# Side-chain preferences of an antibody Fv against a DUF6966 protein

The target was a DUF6966 domain-containing protein from Gammaproteobacteria: MYENIRVQLTEMISLLEDEKSDWWVKHFKRALSAFDSNEFLNCANIIMAGSGGIGSLNDLVLGQSTNAKGEFCWKANADELNQKYKHLLGELYAFSKSVQKGS

The starting binder was an antibody Fv with a heavy chain (HC) and a light chain (LC): VH: QVQLVQSGAEVKKPGSSVKVSCKASGGTLNDYDVHWVRQAPGQGLEYLGYINIFFDIENYNEKFKGRVTITADKSTSTAYMELSSLRSEDTAVYYCARSGPRGRGSGAFYWGQGTMVTVSS VL: DVVMTQSPLSLPVTLGQPASISCRSSQSLVFYDGIVTLYWFQQRPGQSPRRLIYKASERDSGVPDRFSGSGSGTDFTLKISRVEAEDVGVYYCMQDLENPFTFGQGTKLEIK

Backbone model:
Amino acid sequence: MYENIRVQLTEMISLLEDEKSDWWVKHFKRALSAFDSNEFLNCANIIMAGSGGIGSLNDLVLGQSTNAKGEFCWKANADELNQKYKHLLGELYAFSKSVQKGS
Amino acid sequence: QVQLVQSGAEVKKPGSSVKVSCKASGGTLNDYDVHWVRQAPGQGLEYLGYINIFFDIENYNEKFKGRVTITADKSTSTAYMELSSLRSEDTAVYYCARSGPRGRGSGAFYWGQGTMVTVSS
Amino acid sequence: DVVMTQSPLSLPVTLGQPASISCRSSQSLVFYDGIVTLYWFQQRPGQSPRRLIYKASERDSGVPDRFSGSGSGTDFTLKISRVEAEDVGVYYCMQDLENPFTFGQGTKLEIK
């Protein structure tokens, strides 16, 4: 039973929606769809496909913004957002590795 | 100012294994992708795989068909690459490379000095 | 695997003249939101590789502005506006859109 994993997938989707990371929202929605179909290996493969390389999940940084002048700045809660992101991603990676090894 | 320091050169016999280490000086490997690349004498660069130490995930070039194992020790912030069943064509300089700052586009930004591995009978 | 093809493989250049190196990928390297997953590396004789360009056109800190990268989709170019003696070496393109990450064959730049 992977009840916590479904919660973590939905929390990740919500976090990325709030951060307007639309490509990764779709990515994790595909993973959630596989999860809800009990296709746990497919879910794991989708999650792991986002790792590594430029623009990958490992490279993603949340809380980026621009000020009224169009200059880069960090949201006040950027550290909190990234800590939550890294925690969720780490849990989903651990799940995915476990499923891939058990196949 | 981040420098990657690799273990020293090795001479190995065919059929044996080699394990190369990579450690950051003036920084850490723990939050980054660490890539492994090799270069045979007079040849181009060839990608072996990577590990992300924080997430403990790895990926390999399937060309090596399970001969390459990439691991890390989070407590010492050290990455390792092990190549087994060595052949003469594995003679190469082996490099580690750490990704750059997150959010700016990563990819092999900091490179180690290289470790020469010579496979000779 | 994504195949990366460089041309020329050997590039003799007169000091002070421009140089241009082509890299072609077997598939588009454009990722989400237009991120281009293409890098250029320089390897001087006897040294480790050094990253010059990421995202096809972004220069790393400390890279002279005589180096520029351009291109989109599958066709990419590294240009050196005026070649200096220190530019001798081998230049590689690399992609990290898909695993395994792959390099071009390398272009050896040398002074005539």
């Amino acid at each position: 039973m992977y009840e916590n994993i479904r919660v973590q997938l939905t929390e990740m989707i919500s976090l990325l929606e709030d951060e307007k990371s639309d490509w990764w929202v779709k990515h994790f929605k595909r993973a959630l769809s596989a999860f809800d179909s009990n296709e746990f290996l497919n879910c794991a493969n989708i999650i792991m496909a986002g790792s590594g390389g430029i623009g990958s999940l490992n490279d993603l940084v949340l809380g980026q913004s621009t000020n009224a002048k169009g200059e880069f700045c960090w949201k006040a809660n950027a550290d909190e957002l990234n800590q939550k992101y890294k925690h969720l991603l780490g849990e989903l990676y651990a799940f995915s590795k476990s499923v891939q090894k058990g196949s | 100012q981040v420098q990657l320091v690799q273990s020293g050169a090795e001479v190995k016999k065919p059929g044996s294994s080699v394990k190369v280490s990579c450690k950051a000086s003036g920084g850490t490997l723990n939050d980054y992708d660490v890539h492994w690349v090799r270069q045979a004498p007079g040849q181009g660069l060839e990608y072996l795989g990577y590990i992300n130490i924080f997430f403990d995930i790895e990926n390999y070039n399937e060309k090596f068909k399970g001969r390459v194992t990439i691991t890390a020790d989070k407590s010492t912030s050290t990455a390792y690459m092990e190549l087994s069943s060595l052949r003469s064509e594995d003679t190469a300089v082996y490099y580690c490379a750490r990704s750059g700052p997150r959010g700016r586009g990563s990819g092999a930004f900091y490179w180690g000095q290289g470790t020469m591995v010579t496979v000779s009978s | 695997d994504v195949v990366m093809t460089q041309s020329p493989l050997s590039l003799p250049v007169t000091l002070g003249q421009p140089a241009s190196i082509s890299c072609r990928s077997s598939q588009s390297l454009v990722f989400y939101d237009g991120i281009v997953t293409l890098y250029w590396f320089q390897q001087r004789p006897g040294q480790s590789p050094r990253r010059l360009i990421y995202k096809a056109s972004e220069r790393d800190s400390g890279v002279p502005d005589r180096f520029s990268g351009s291109g989109s989709g599958t066709d990419f170019t590294l240009k050196i506006s005026r070649v200096e003696a220190e530019d001798v070496g081998v230049y590689y393109c690399m992609q990290d859109l898909e695993n395994p990450f792959t390099f071009g064959q390398g272009t050896k730049l040398e002074i005539k």

All structures and binding outcomes here came from computation, and none from experiment. Numbering is sequential along each chain and follows no antibody scheme.

The site comprised a glycine-rich target loop, Ser51 to Ser56, and neighbouring helices. HC Tyr50 hydrogen-bonded to target Ser51, while LC Thr37, Tyr39, Lys55 and Asp96 gathered around target Ile54. On one flank, LC Phe31 and Tyr32 met target Trp24. On the other, HC Phe54, Phe55 and Ile57 covered a helical surface that included Met48, Lys86 and Tyr93. HC Asp33, Gly103 and Glu58 made polar contacts with target Asn58, Asp59 and Lys97, respectively. Each variant was compared with the working design, the best so far, which was initially the starting Fv.

## Around target Asn58 and Ile54

The first variant, HC Asn52Asp with LC Lys55Arg, was predicted to bind much more weakly. HC Asn52 had grazed target Asn58, and LC Lys55 had rested against target Ile54. A new carboxylate near HC Asp33 or a broader guanidinium beside Ile54 may have fitted poorly, but no reliable pose emerged to distinguish these explanations.

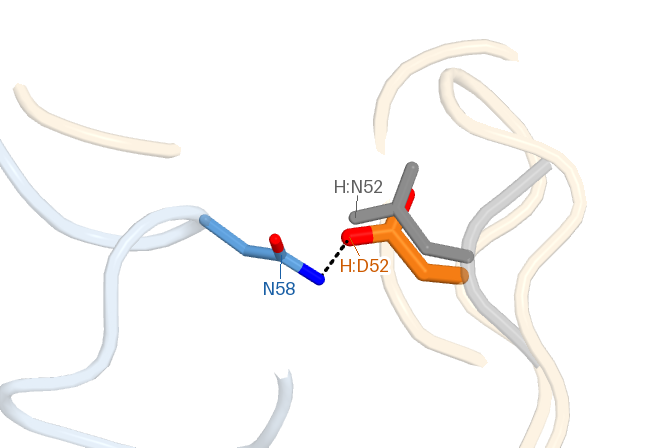
HC Asn52Asp beside target Asn58, with the old side chain in gray, the new in orange and the target in blue. In every panel, a dashed line is a polar contact in that particular model; the text follows the consensus of the predictions, so the two can differ.

Predicted affinity fell sharply with HC Asp33Tyr and Pro101Leu. The aspartate had hydrogen-bonded to target Asn58, whereas the proline had only brushed target Asp59. The complex could not be placed with confidence; a bulky ring may have crowded the polar contact, and losing proline may have loosened CDR-H3.

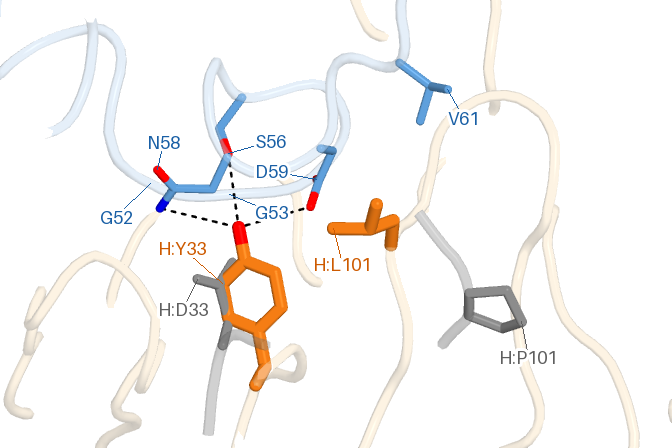
HC Asp33Tyr and Pro101Leu near target Gly52, Gly53, Asn58 and Asp59.

LC Ile35Thr with Lys55Gly gave a poorer predicted binder. Both original side chains had reached target Ile54, the isoleucine only lightly, and neither replacement kept a steady contact. HC Asn52 gained packing against target Asn58, but HC Gly103 lost its hydrogen bond to the backbone of target Asp59. Removing aliphatic surface probably left Ile54 less well covered.

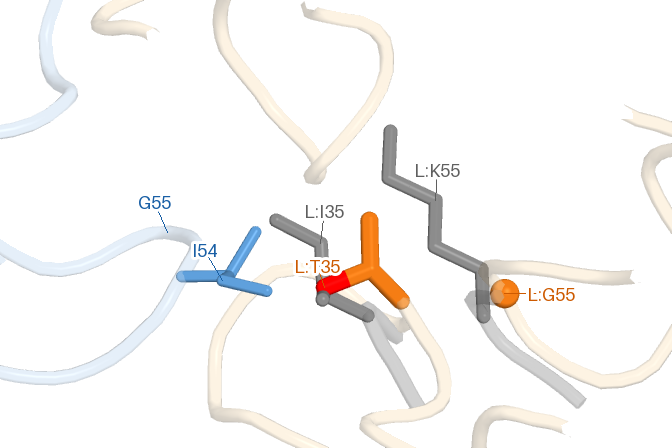
LC Ile35Thr and Lys55Gly beside target Ile54 and Gly55.

## The heavy-chain face

With HC Phe55Arg and Ser106Tyr, predicted affinity dropped steeply. Phe55 had lain across target Asn58, Lys86, Leu89, Gly90 and Tyr93, while Ser106 made only marginal contact. No dependable pose was found. A flexible cation seemed ill suited to the ring's largely nonpolar seat, although tyrosine could also have crowded the interface.

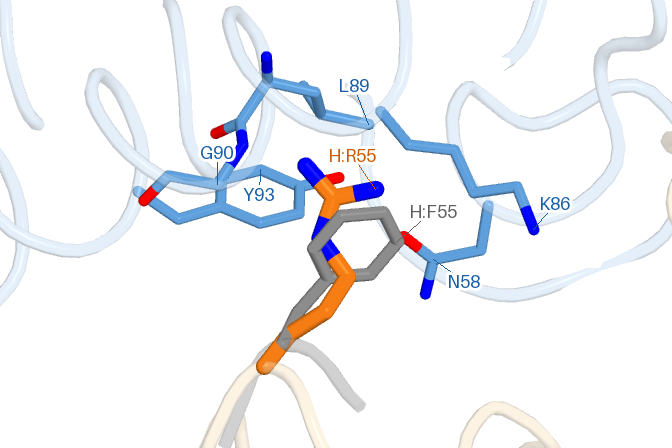
HC Phe55Arg overlaid on the working design's pose, among target Asn58, Lys86, Leu89, Gly90 and Tyr93.

HC Ile57Met with Arg102Leu was predicted to bind far more weakly. Ile57 had packed against target Met48, Tyr93 and Lys97, and Arg102 had hydrogen-bonded to the backbone of target Asn58. A leucine side chain offered no donor and methionine lacked isoleucine's branching, but the variant's uncertain placement left their contributions unresolved.

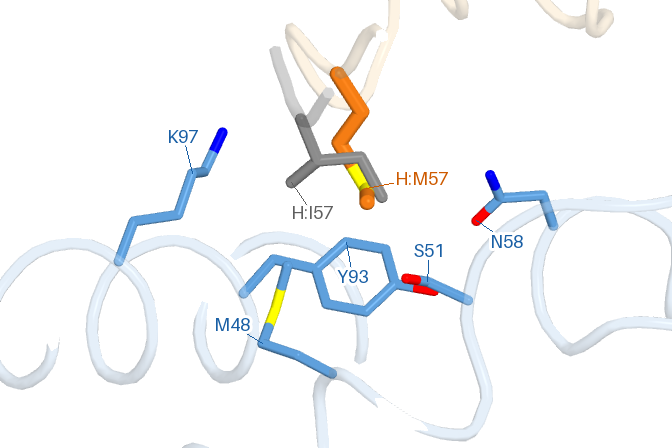
HC Ile57Met near target Met48, Tyr93 and Lys97.

Combining HC Asp33Pro and Ser106Lys produced a much poorer predicted binder, with no well-defined pose. Proline could not reproduce the aspartate's hydrogen bond to target Asn58 and may have distorted CDR-H1. Lysine added length and charge where serine had just reached target Gly53, Ile54 and Asp59.

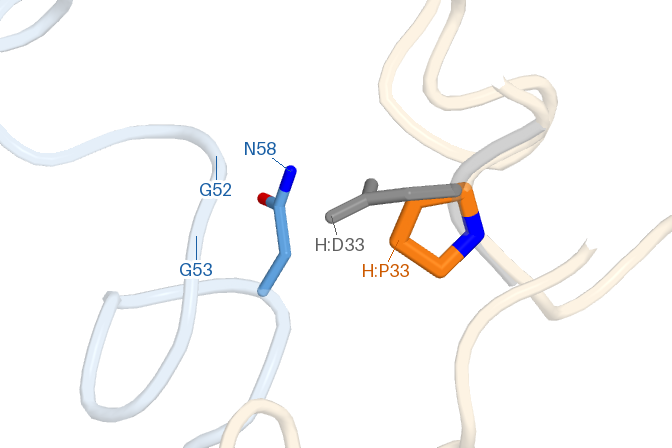
HC Asp33Pro overlaid on the working design's pose, near target Gly52, Gly53 and Asn58.

Predicted affinity fell with HC Tyr50Asp and Gly105Ile. Tyrosine had hydrogen-bonded to target Ser51 and covered Gly52, which the shorter aspartate apparently could not reach. Isoleucine made no lasting contact where glycine had skimmed target Ile54 and Asp59. Further away, HC Asp33 lost its bond to target Asn58 and LC Phe31 left target Trp24.

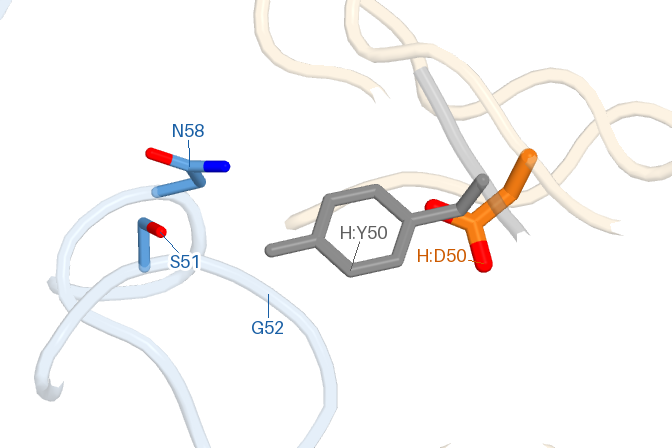
HC Tyr50Asp beside target Ser51, Gly52 and Asn58.

The variant carrying HC Asp33Thr and Arg104Tyr was a far poorer predicted binder, and its position on the target was unclear. Threonine, though polar, may have lacked the geometry for the aspartate's bond to target Asn58. Arg104 had scarcely touched target Asp59, but its charge could still have complemented that acid.

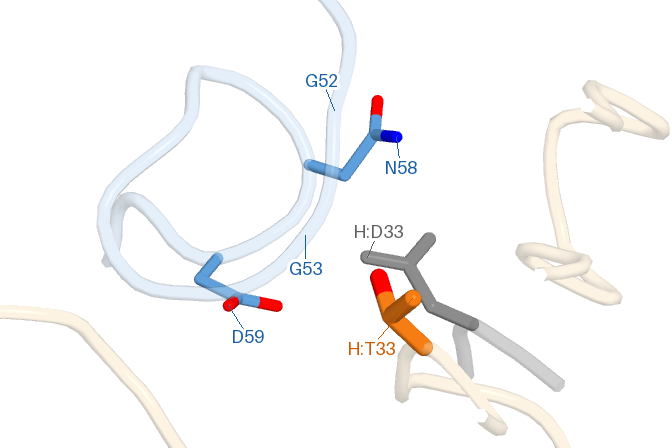
HC Asp33Thr near target Gly52, Gly53, Asn58 and Asp59.

HC Asp56Leu with Ile57Trp greatly lowered predicted affinity. Asp56 had bonded to target Lys97 through its backbone, and Ile57 had fitted against target Met48, Tyr93 and Lys97. An oversized indole and the loss of an acid near the lysine were both plausible causes, but there was no trustworthy pose in which to check them.

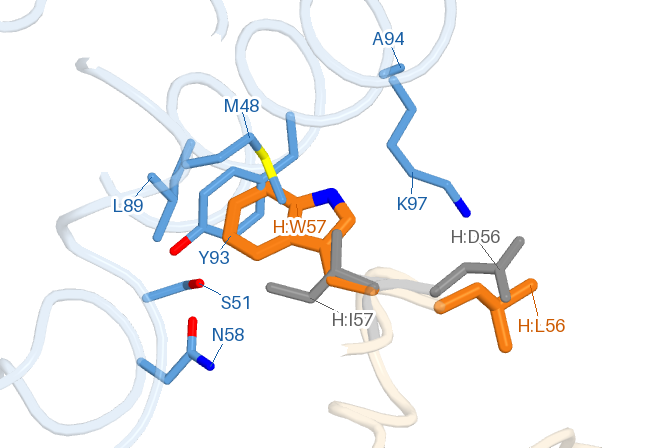
HC Asp56Leu and Ile57Trp overlaid on the working design's pose, near target Met48, Tyr93 and Lys97.

## The light-chain face and the surrounding loops

LC Phe31Asp with Tyr32Asp was predicted to bind much more weakly. Both rings had contacted target Trp24, and Tyr32 had also touched Trp23 and hydrogen-bonded to Trp24 and the Gly55 backbone. The variant yielded no convincing complex, probably because adjacent carboxylates were costly to desolvate against an aromatic patch.

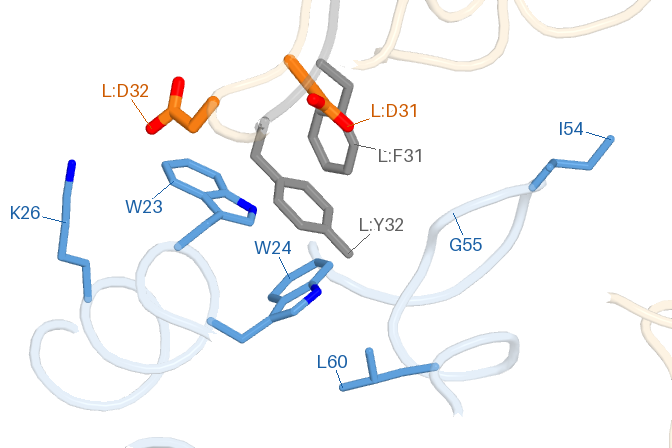
LC Phe31Asp and Tyr32Asp near target Trp23, Trp24, Ile54 and Gly55.

With HC Phe109Tyr and LC Ala56Gly, predicted affinity rose sharply, and this variant became the working design. Neither position held a steady target contact before or after, so direct contacts did not explain the gain. Elsewhere, new hydrogen bonds joined HC Arg102 to target Asn82 and the HC Gly105 backbone to target Asp59. This suggested an indirect adjustment of CDR-H3, which could not be credited to either edit alone.

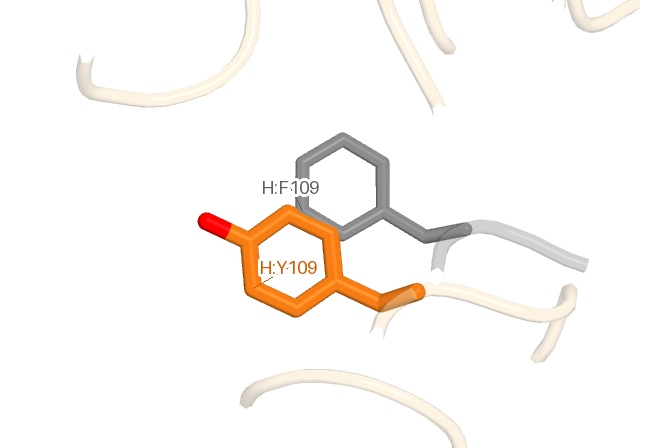
HC Phe109Tyr, with no target residue close enough to be drawn.

HC Ile57Leu with LC Asp96Gly made a much poorer predicted binder than the new working design. Leucine still met target Met48 and Tyr93 but no longer Lys97. Glycine gave up the aspartate's hydrogen bond to the target Ile54 backbone and most of its packing on Gly53 and Ile54. The salt bridge from HC Glu58 to target Lys97 and the bond from HC Arg102 to target Asn82 also disappeared, suggesting a wider loosening.

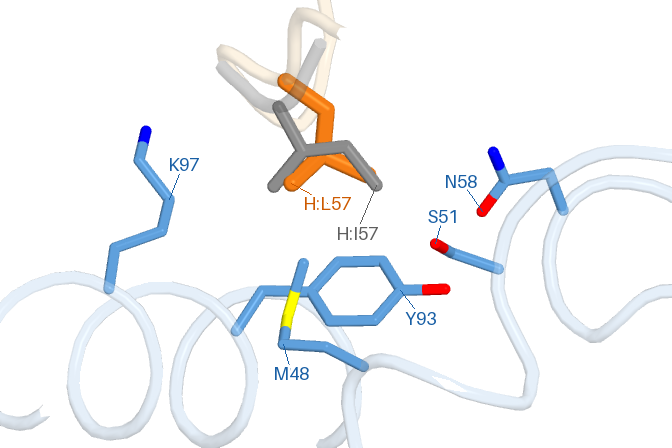
HC Ile57Leu near target Met48, Tyr93 and Lys97.

Predicted affinity fell markedly with HC Phe54Trp and LC Ile35Phe. Tryptophan retained contact with target Lys86, which also gained a salt bridge from HC Asp31, and phenylalanine reached target Gly55 as well as Ile54. However, HC Tyr50 lost its hold on target Ser51 and Gly52, and LC Phe101 also left Gly52. The larger rings may have shifted the Fv away from the central loop.

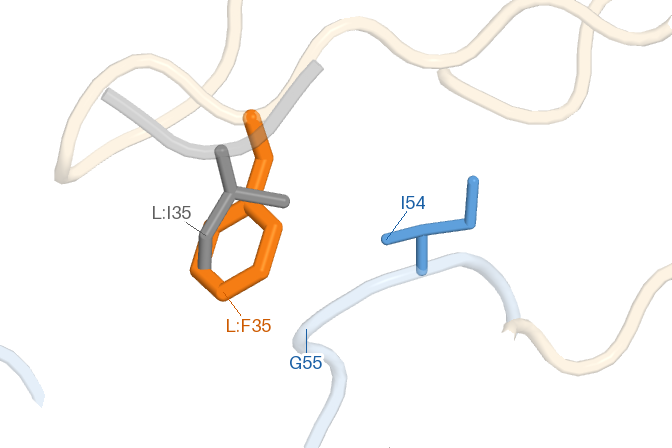
LC Ile35Phe beside target Ile54 and Gly55.

## Around target Lys86

HC Ser99Asp with Arg102Pro was predicted to bind more tightly, and both edits joined the working design. Arg102 had hydrogen-bonded to target Asn82 and the Leu60 backbone, but had also lain against the like-charged target Lys86. Proline only grazed target Asp59 and Val61, and position 99 had no steady contact in either form. LC Phe31 gained contact with target Gly55, while HC Gly105 lost its bond to Asp59. Reduced repulsion or a stiffer loop may have outweighed the lost bonds, although neither edit was tested alone.

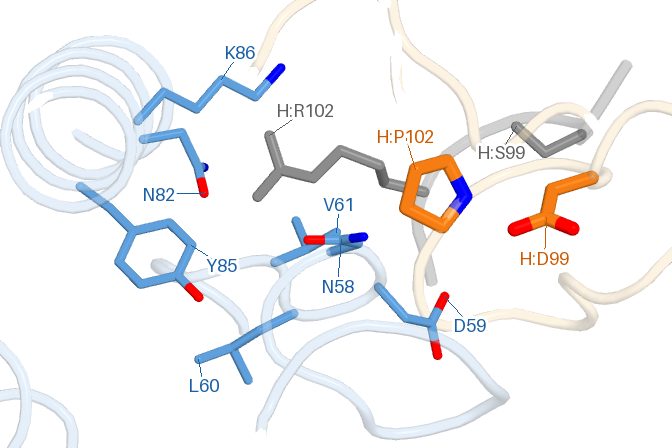
HC Arg102Pro and Ser99Asp with target Asp59, Leu60, Val61, Asn82 and Lys86.

HC Phe55Trp with LC Phe31Leu gave a far poorer predicted binder. Tryptophan kept the old ring's contacts and added a hydrogen bond to the target Lys86 backbone, and HC Ser106 gained packing against target Ile54. Leucine retained target Trp23 and Gly55 but lost Trp24. That loss offered one explanation, though strain from the larger indole remained possible.

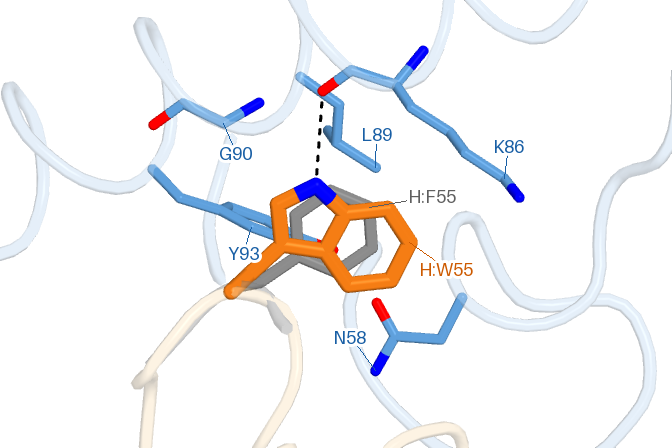
HC Phe55Trp among target Asn58, Lys86, Leu89, Gly90 and Tyr93.

A large fall in predicted affinity followed HC Phe54Leu and Ser106Asn. Leucine still lay against target Lys86, asparagine lost serine's faint contacts with target Ile54 and Asp59, and HC Ile57 regained target Lys97. These modest changes did not account for the size of the fall.

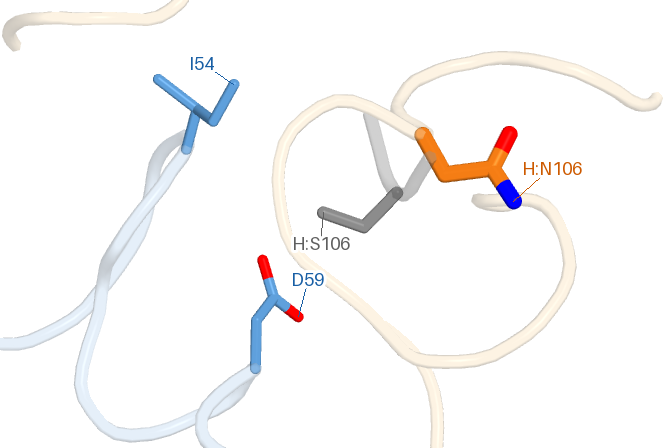
HC Ser106Asn near target Ile54 and Asp59.

## The target's tryptophan pair and glycine-rich loop

HC Phe54Leu with LC Phe31Ile was predicted to bind far more weakly. Leucine again kept target Lys86, but isoleucine lost the ring's contacts with target Trp23 and Trp24 and merely brushed Ile54 and Gly55. HC Tyr50 also lost a bond to the target Gly52 backbone. A preference for an aromatic ring fitted every variant at LC position 31, although Phe54Leu, shared with the preceding variant, may have carried its own cost.

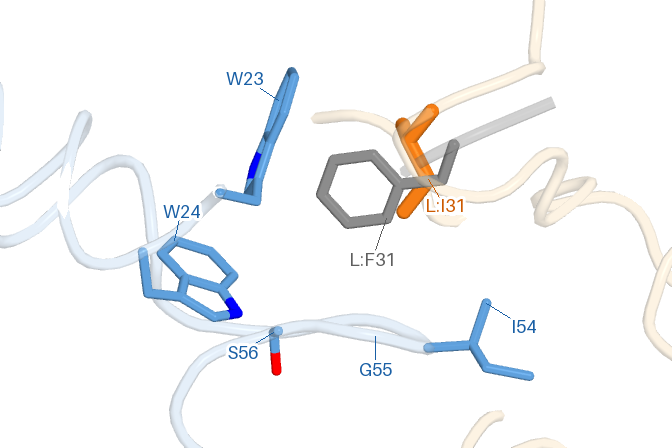
LC Phe31Ile near target Trp23, Trp24, Ile54 and Gly55.

Predicted affinity fell steeply with LC Thr37Phe and Asp96Val. Phenylalanine added target Gly55 to threonine's contact with Ile54. Valine also touched Ile54, but lacked the aspartate's bond to its backbone and the contact with target Gly53. LC Tyr32 meanwhile lost its packing on target Trp24 and its bonds to Trp24 and Gly55. Extra hydrophobic bulk appeared to have displaced more specific interactions.

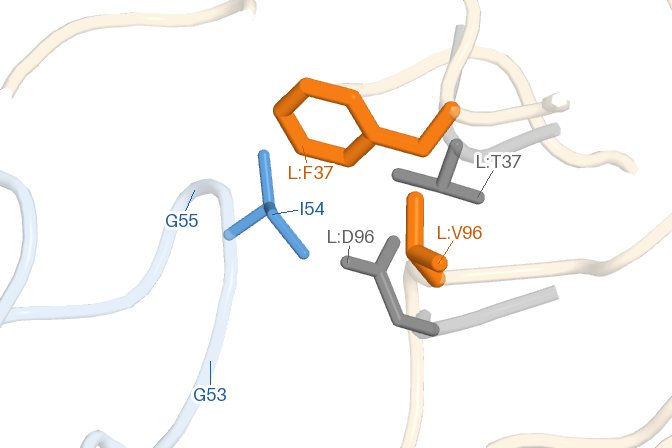
LC Asp96Val and Thr37Phe beside target Gly53, Ile54 and Gly55.

## The interface as a whole

The best design overall carried HC Ser99Asp, Arg102Pro and Phe109Tyr with LC Ala56Gly, and was predicted to bind far more tightly than the starting Fv.

Its sequence was: VH: QVQLVQSGAEVKKPGSSVKVSCKASGGTLNDYDVHWVRQAPGQGLEYLGYINIFFDIENYNEKFKGRVTITADKSTSTAYMELSSLRSEDTAVYYCARDGPPGRGSGAYYWGQGTMVTVSS VL: DVVMTQSPLSLPVTLGQPASISCRSSQSLVFYDGIVTLYWFQQRPGQSPRRLIYKGSERDSGVPDRFSGSGSGTDFTLKISRVEAEDVGVYYCMQDLENPFTFGQGTKLEIK

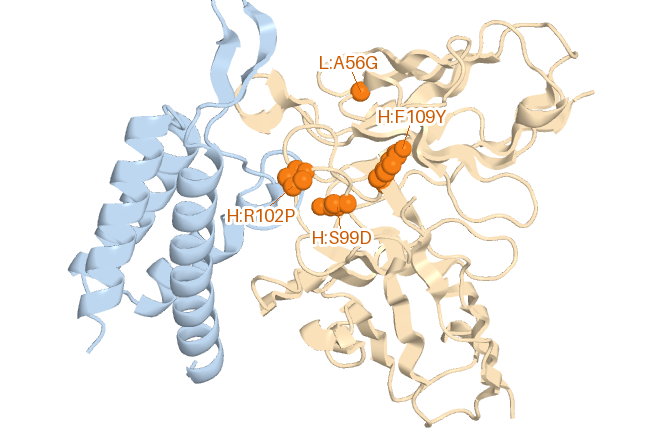
The final complex, with the target in pale blue, the binder in pale orange and side chains that differ from the start as orange spheres.

Because every variant paired two edits, preferences at single positions remained inferences. On the helical surface, the predictions favored phenylalanine at HC 54 and 55, a compact isoleucine at HC 57 against target Met48 and Tyr93, and acids at HC 56 and 58, both of which formed salt bridges with target Lys97 in the final model. Against target Trp23 and Trp24, they favored aromatic LC Phe31 and Tyr32, the latter also supplying hydrogen bonds.

In the centre, the predictions favored well-placed polar groups: HC Asp33 for target Asn58, HC Tyr50 for target Ser51 and Gly52, the HC Gly103 backbone for target Asp59, and LC Asp96 for the target Ile54 backbone. LC Ile35, Thr37 and Lys55 gave Ile54 aliphatic cover, and LC Phe101 lay over target Gly52 and Gly53.

Predicted affinity fell in variants that put charges in place of contacting rings, enlarged side chains that already fitted, or removed the central hydrogen bonds. It rose when those principal contacts were left intact and the supporting loops were edited, including the removal of a positive charge beside target Lys86.